The starting design was a nanobody directed at the energy transducer TonB from a Deltaproteobacteria bacterium. It sat across a loop of the target, reaching the helices on one side and the strands on the other.

Target sequence: MARKLGLEGKVVVSFLLTKQGEVKEIRIEESSSHKLLDENAVDTIKKCSSLFPVPPTDVKVRLPISYRLERAFKE

Starting nanobody: EVQLVESGGGQVETGGSLRLSCQASGSISDILSMAWFRQRPGKEREFVATIIFALGLATYGSSVKGRFTISRDNAKSTVYLQMNSLKPEDTAVYYCYAKTRSGVSWGQGTQVTVSS

The predicted pose of the binder on its target:
């Protein structure tokens, strides 16, 4: 969705990464000011939860996600 | 199976810098993410930083944010931890970690000592 609209921004998401390898309590800590980018960031974290480390104790994690437009090469 | 070897630990003065390396070998194509954890004297092992290979994203524990940077080489078999503005409370054994499709692997650890 975000790339179809040409949006750019940075979202900082926090979540609890459990010692069982689960991602819980996902929150937007710093909004991109674009609702679609913020929602995409949360969805990405949910979909990719199995990629994160399995810590020995539960940790709160902050993850910055940047969205950038592909710029056409000029000249 | 993945084997991890840390290097770059040592003693440094407060305010100094160190760069840790973790070289992965074996079934490296199975690695999904790599991370650094540390164990301070008398404390439990705690999260320091991770880099998620497929997403190209990195995140950090709150105590090291802005001071430490995790990075990965283009060959995808080595990760680094650049540690700047070191403090005595950063003194710990630092462990490399890999999450793979089949499980997790830990390195043996490298000692970092930050003197006053």
């Amino acid at each position: 969705m975000a790339r179809k609209l040409g949006l750019e921004g940075k979202v900082v998401v926090s979540f609890l990464l459990t010692k069982q390898g689960e991602v819980k309590e996902i929150r937007i800590e710093e909004s991109s000011s674009h609702k679609l980018l913020d929602e995409n960031a949360v969805d990405t974290i949910k979909k990719c939860s199995s990629l994160f480390p399995v810590p020995p104790t539960d940790v709160k994690v902050r993850l910055p996600i940047s969205y950038r437009l592909e710029r056409a090469f000029k000249e | 199976e993945v084997q991890l070897v840390e290097s770059g630990g040592g003693q440094v003065e407060t305010g100094g810098s160190l760069r840790l390396s973790c070289q992965a070998s074996g079934s490296i194509s199975d690695i999904l993410s790599m991370a650094w954890f540390r164990q301070r004297p008398g404390k439990e092992r705690e999260f320091v930083a991770t880099i998620i290979f497929a997403l190209g994203l990195a995140t950090y524990g709150s105590s090291v944010k802005g001071r430490f940077t995790i990075s990965r080489d283009n060959a995808k078999s080595t990760v680094y931890l650049q540690m700047n503005s070191l403090k005595p409370e950063d003194t710990a054994v630092y462990y490399c970690y890999a999450k793979t499709r089949s499980g997790v692997s830990w390195g043996q650890g490298t000692q970092v000592t930050v003197s006053s």

Every structure and outcome here came from computational prediction, and none was confirmed by experiment. Residues are numbered sequentially along each chain, not by an antibody scheme.

The target's loop, Phe52 to Thr57, lay at the centre. Binder residues Ala35, Phe37, Thr50, Tyr97 and Trp106 rested against its prolines. Hydrogen bonds ran from the binder's Ser33 to the backbone of target Leu51, from Tyr97 to that of Val54, and from Lys99 to those of Ser50 and Phe52. In CDR2, Ile52 met target Leu51 and Phe52, Leu55 touched a helix, and Leu57 and Thr59 lay along a strand. Each trial made swaps in the incumbent, the best design so far, and was compared with it.

In the first trial, Leu57→Val/Lys99→Leu underperformed in silico. Leu57 had covered target Leu63 and Ile65, while Lys99, in CDR3, had combined its hydrogen bonds with a contact to target Val54. The variant could not be placed reliably. Valine has a shorter reach and leucine's side chain cannot hydrogen bond, so either swap might have been responsible.

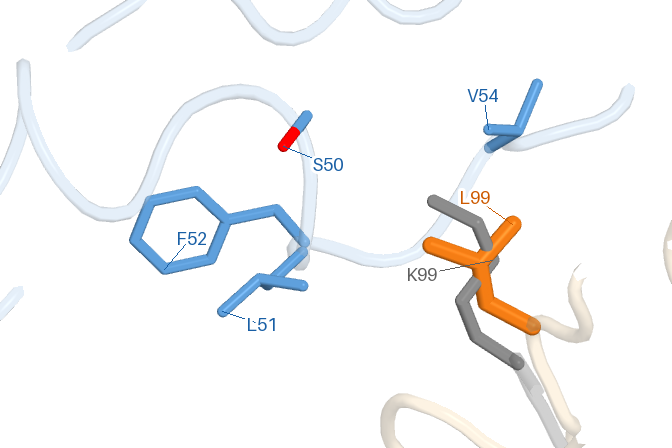
Lys99→Leu near target Ser50, Leu51, Phe52 and Val54, with the old side chain gray, the new one orange and the target's residues blue. Here and below, any dashes link polar atoms that lie close in one sampled model; a bond that most other predictions lack is treated as absent in the text.

Thr59→Met/Tyr97→Ile was predicted to be deleterious. Thr59 had touched target Val61 and Leu63 and bonded to the backbone of Arg62, and Tyr97, in CDR3, had lain against target Pro53 and Val54. Both swaps removed a hydroxyl, but with no dependable model of the complex their effects could not be separated.

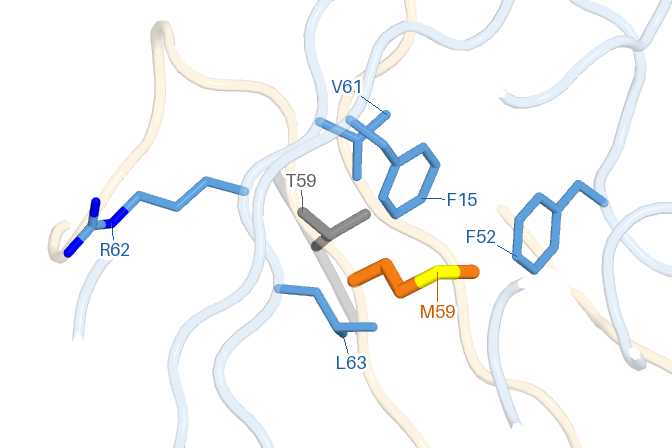
Thr59→Met with target Phe15, Phe52, Val61, Arg62 and Leu63.

With Lys99→Phe, predicted affinity fell. No convincing binding arrangement emerged. Lysine's amino group can donate hydrogen bonds to backbone carbonyls such as those of target Ser50 and Phe52, whereas a phenyl ring cannot, which plausibly explains the loss.

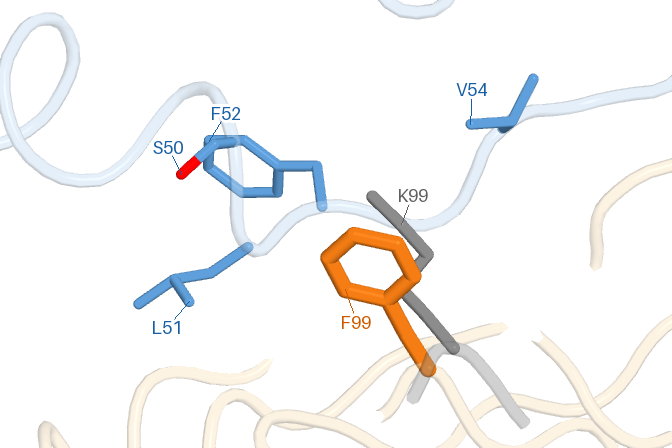
Lys99→Phe beside target Ser50, Leu51, Phe52 and Val54.

Leu55→Met was predicted to be neutral. Methionine touched the same helical residues as leucine, target Thr44 and Cys48, suggesting that either hydrophobic chain would serve. Elsewhere, binder Phe47 gained contact with target Pro53 and Val61, while Thr59 reached Phe52 but lost its bond to Arg62. Leucine stayed.

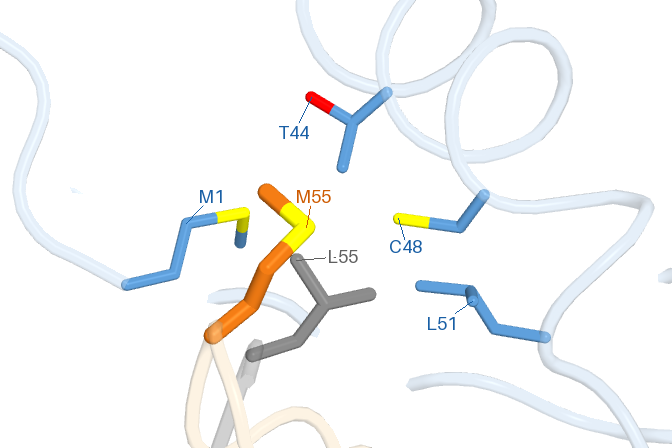
Leu55→Met with target Met1, Thr44, Cys48 and Leu51.

Leu32→Tyr/Ala58→Pro outperformed the starting design in silico and became the incumbent. In CDR1, tyrosine took over leucine's contact with target Leu51. In CDR2, proline only grazed the target strand, much as alanine had. The clearer change was nearby: binder Tyr60 formed a backbone-to-backbone hydrogen bond with target Arg62 and leaned on Pro64, and Phe47 reached Val61. Thr59 gave up its bond to Arg62, and Leu55 left Thr44. Proline may have held the binder's backbone in a shape suited to strand pairing, although this trial could not apportion credit between the swaps.

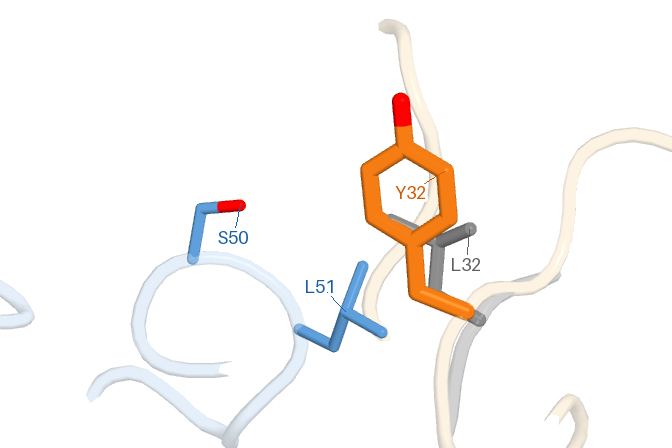
Leu32→Tyr next to target Ser50 and Leu51.

Predicted affinity dropped with Tyr32→Phe/Tyr97→Trp. The new rings still met target Leu51 and Pro53, respectively, and binder Phe47 and Thr59 picked up contacts with Pro53 and Phe15. However, Trp97 lacked tyrosine's hydrogen bond to the Val54 backbone, and Lys99 lost its bond to Phe52. The bulkier indole may have disturbed these polar contacts, though the swap at position 32 could also have contributed.

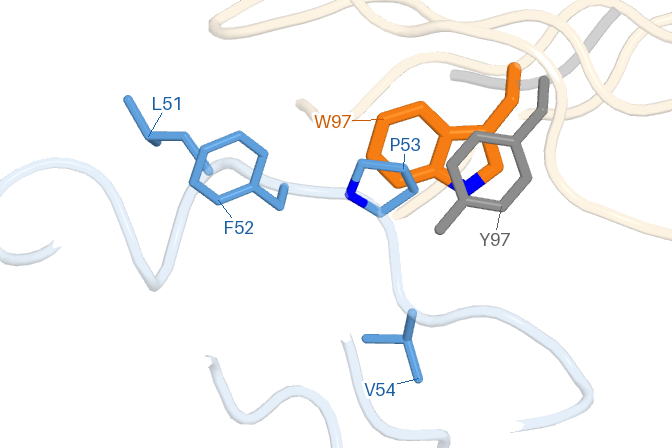
Tyr97→Trp with target Leu51, Phe52, Pro53 and Val54.

The next trial, Pro58→Lys, underperformed in silico. Like proline, lysine merely brushed the target strand. Yet the backbone bond between binder Tyr60 and target Arg62 disappeared, and Thr59 bonded to Arg62 again, as it had with alanine at position 58. Phe47 also lost target Val61 and Thr59 lost Leu63, while binder Arg45 gained Pro56. This supported the inference that proline worked by shaping the neighbouring backbone.

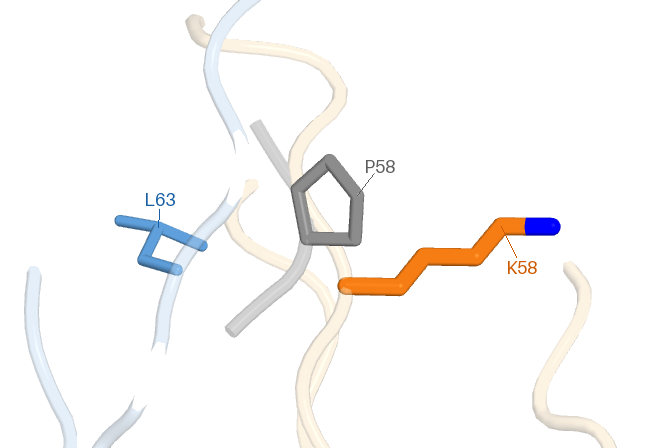
Pro58→Lys near target Leu63.

Lys99→His left predicted affinity about unchanged. Histidine kept the hydrogen bond to the backbone of target Phe52, lacked the one to Ser50 and added contact with Val54, while binder Phe37 slipped off Pro53. Unlike phenylalanine, histidine has a ring that can donate a hydrogen bond, which probably let it stand in. The incumbent kept lysine.

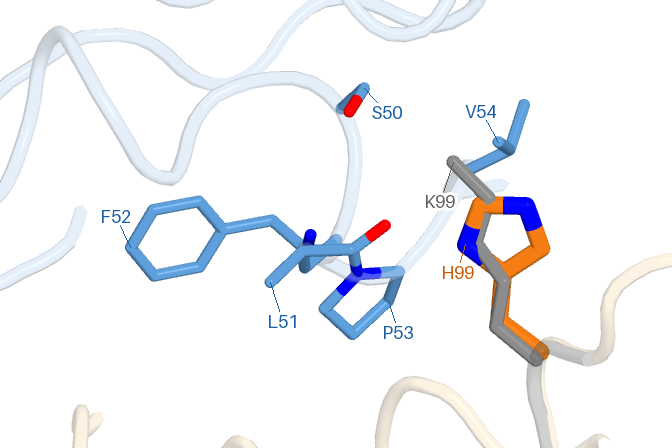
Lys99→His with target Ser50, Leu51, Phe52, Pro53 and Val54.

Tyr97→Ile/Lys99→Val was predicted to be strongly deleterious. The binder no longer found a trustworthy position on the target. These branched aliphatic side chains could replace none of the bonds to the backbone of target Ser50, Phe52 and Val54, suggesting that hydrophobic surface alone was not enough for CDR3.

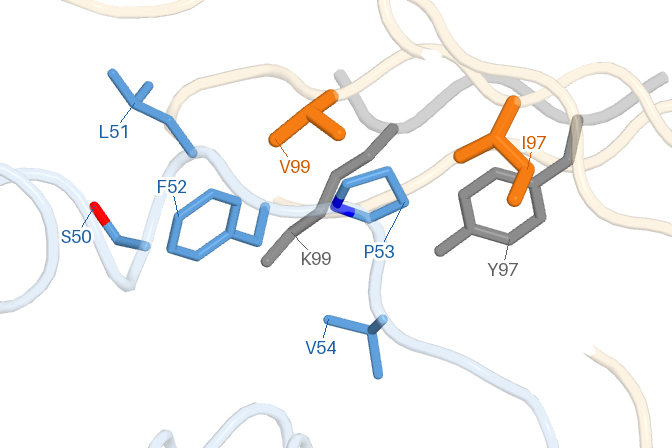
Lys99→Val/Tyr97→Ile beside target Ser50, Leu51, Phe52, Pro53 and Val54.

After Thr50→Trp, predicted affinity fell sharply. The small CDR2 threonine had sat against target Pro53 in the middle of the interface. The variant yielded no reliable complex, most likely because there was no room there for an indole.

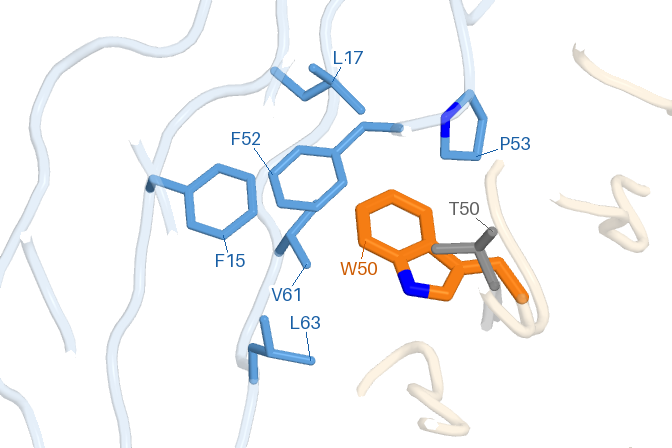
Thr50→Trp among target Phe15, Leu17, Phe52, Pro53, Val61 and Leu63.

Ser33→Phe underperformed by a wide margin in silico. Serine, in CDR1, had bonded to the backbone of target Leu51, and the variant's placement was too uncertain to interpret. Phenylalanine both removes the hydroxyl and adds bulk where the chains approach closely, and either change could have been costly.

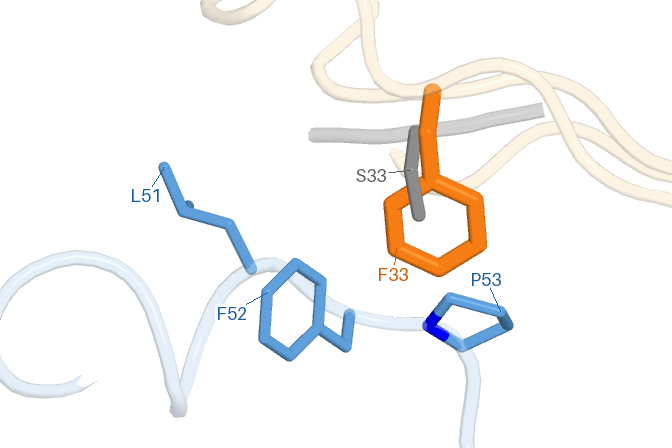
Ser33→Phe with target Leu51, Phe52 and Pro53.

For Tyr32→Phe/Tyr97→Gly, the predicted effect was highly deleterious. No credible pose remained. Phe32 had preserved the contact with target Leu51 in an earlier trial, so suspicion fell mainly on glycine, which has no side chain to cover Pro53 or reach the Val54 backbone. Neither swap was tested alone.

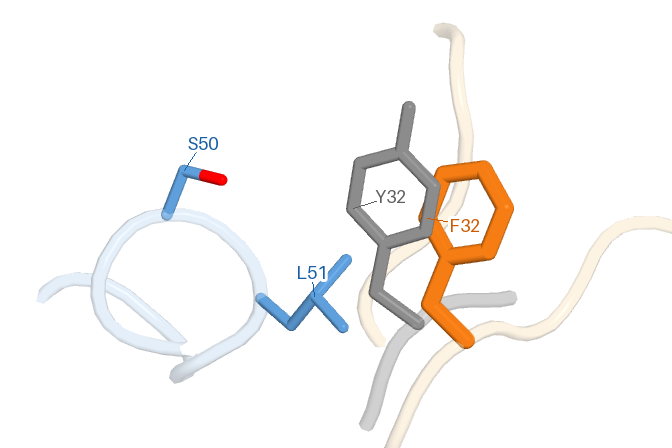
Tyr32→Phe near target Ser50 and Leu51.

Lys99→Glu brought a large fall in predicted affinity. The complex could not be modelled with confidence. A carboxylate normally cannot donate hydrogen bonds and would be repelled by the carbonyl oxygens of target Ser50 and Phe52. A need for a donor would fit every residue tried at position 99.

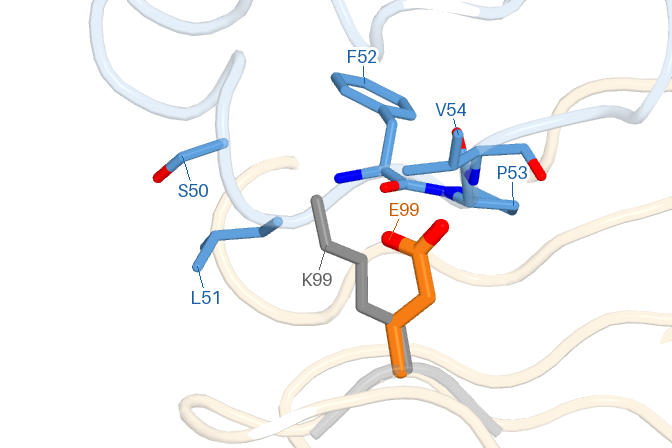
Lys99→Glu, laid onto the earlier design's pose, with target Ser50, Leu51, Phe52, Pro53 and Val54.

Thr59→Ala was predicted to be beneficial, and the variant became the incumbent. Threonine had touched target Phe52, Val61 and Leu63, whereas alanine touched only Leu63, so added contact was not the explanation. Threonine had already lost its bond to Arg62, and a methyl group may simply have fitted this hydrophobic patch more comfortably than a side chain bearing a hydroxyl.

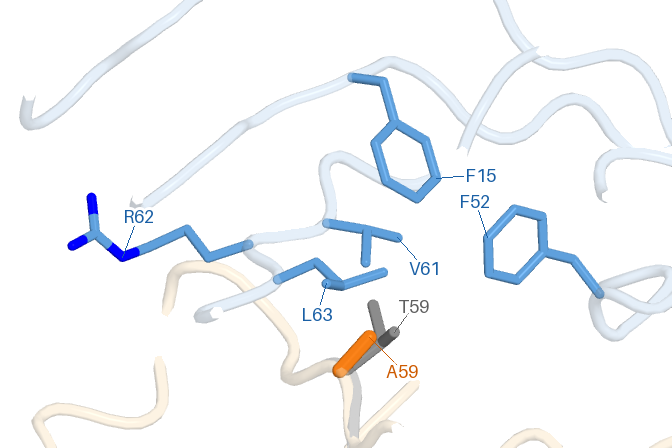
Thr59→Ala with target Phe15, Phe52, Val61, Arg62 and Leu63.

Asp30→Ser proved neutral in silico. Neither residue at this CDR1 position made a persistent contact with the target, consistent with the negative charge mattering little. Aspartate was retained.

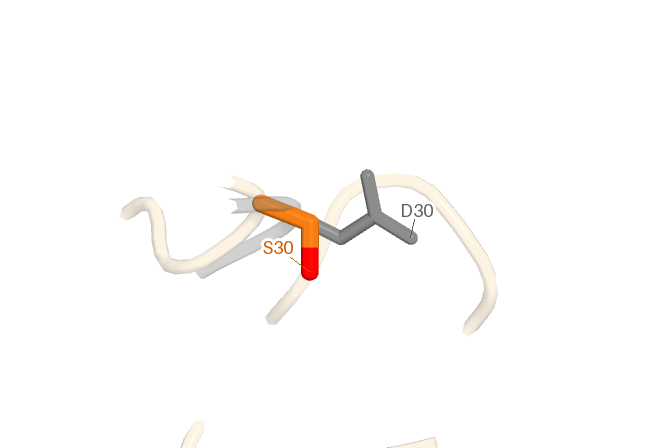
Asp30→Ser, with no target residue close enough to be drawn.

With Phe53→Ile, predicted affinity rose, making this variant the incumbent. Neither side chain at this CDR2 position engaged the target steadily, and the only change at the interface was that binder Leu55 lost contact with target Cys48. The contacts did not explain the gain, although an effect on the shape of CDR2 was possible.

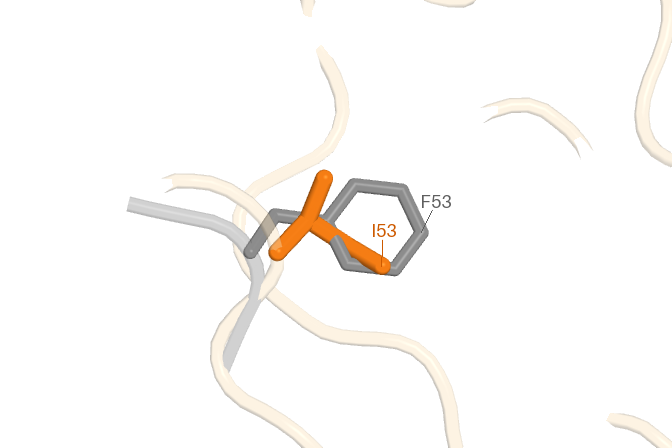
Phe53→Ile, with no target residue near enough to be shown.

Leu57→Gln greatly underperformed the incumbent in silico. Leucine had nestled against target Leu63 and Ile65, but glutamine only skimmed Pro64 and Ser66, and binder Tyr60 lost its contact with Pro64. A polar amide was probably a poor partner for this hydrophobic face of the strand.

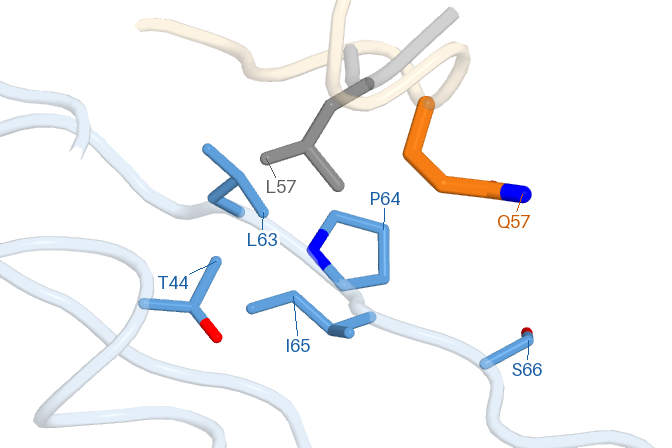
Leu57→Gln with target Thr44, Leu63, Pro64, Ile65 and Ser66.

The best design overall carried Leu32→Tyr/Phe53→Ile/Ala58→Pro/Thr59→Ala. It far outperformed the starting design in silico, and its interface was predicted with moderate confidence.

Final nanobody: EVQLVESGGGQVETGGSLRLSCQASGSISDIYSMAWFRQRPGKEREFVATIIIALGLPAYGSSVKGRFTISRDNAKSTVYLQMNSLKPEDTAVYYCYAKTRSGVSWGQGTQVTVSS

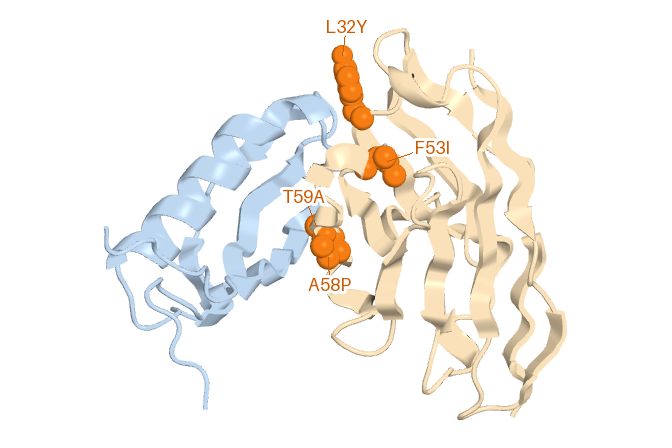
The whole final complex, with the target pale blue, the binder pale orange and the side chains that differ from the start as orange spheres.

Against this target, the predictions favored a binder that supplied hydrogen bonds to the exposed backbone from Ser50 to Val54. That meant a small polar serine at binder position 33, tyrosine at 97, and a donor at 99, where lysine and histidine performed alike. Around these, the modelled interface rested on nonpolar contacts: Tyr32 and Ile52 on target Leu51, a compact Thr50 on Pro53, Phe37 on the loop's prolines, and Phe47 on Val59 and Val61. Along the target strand, the predictions favored leucine at 57 against Leu63 and Ile65, proline at 58 and a small alanine at 59, with the backbone of Tyr60 paired to target Arg62. Isoleucine was preferred to phenylalanine at binder position 53, for reasons that remained unclear. The predictions argued against bulky aromatics at 33 and 50, acidic or purely hydrophobic residues at 99, glutamine at 57 and lysine at 58. Every variant that replaced Tyr97 also fared worse, though each carried another swap as well.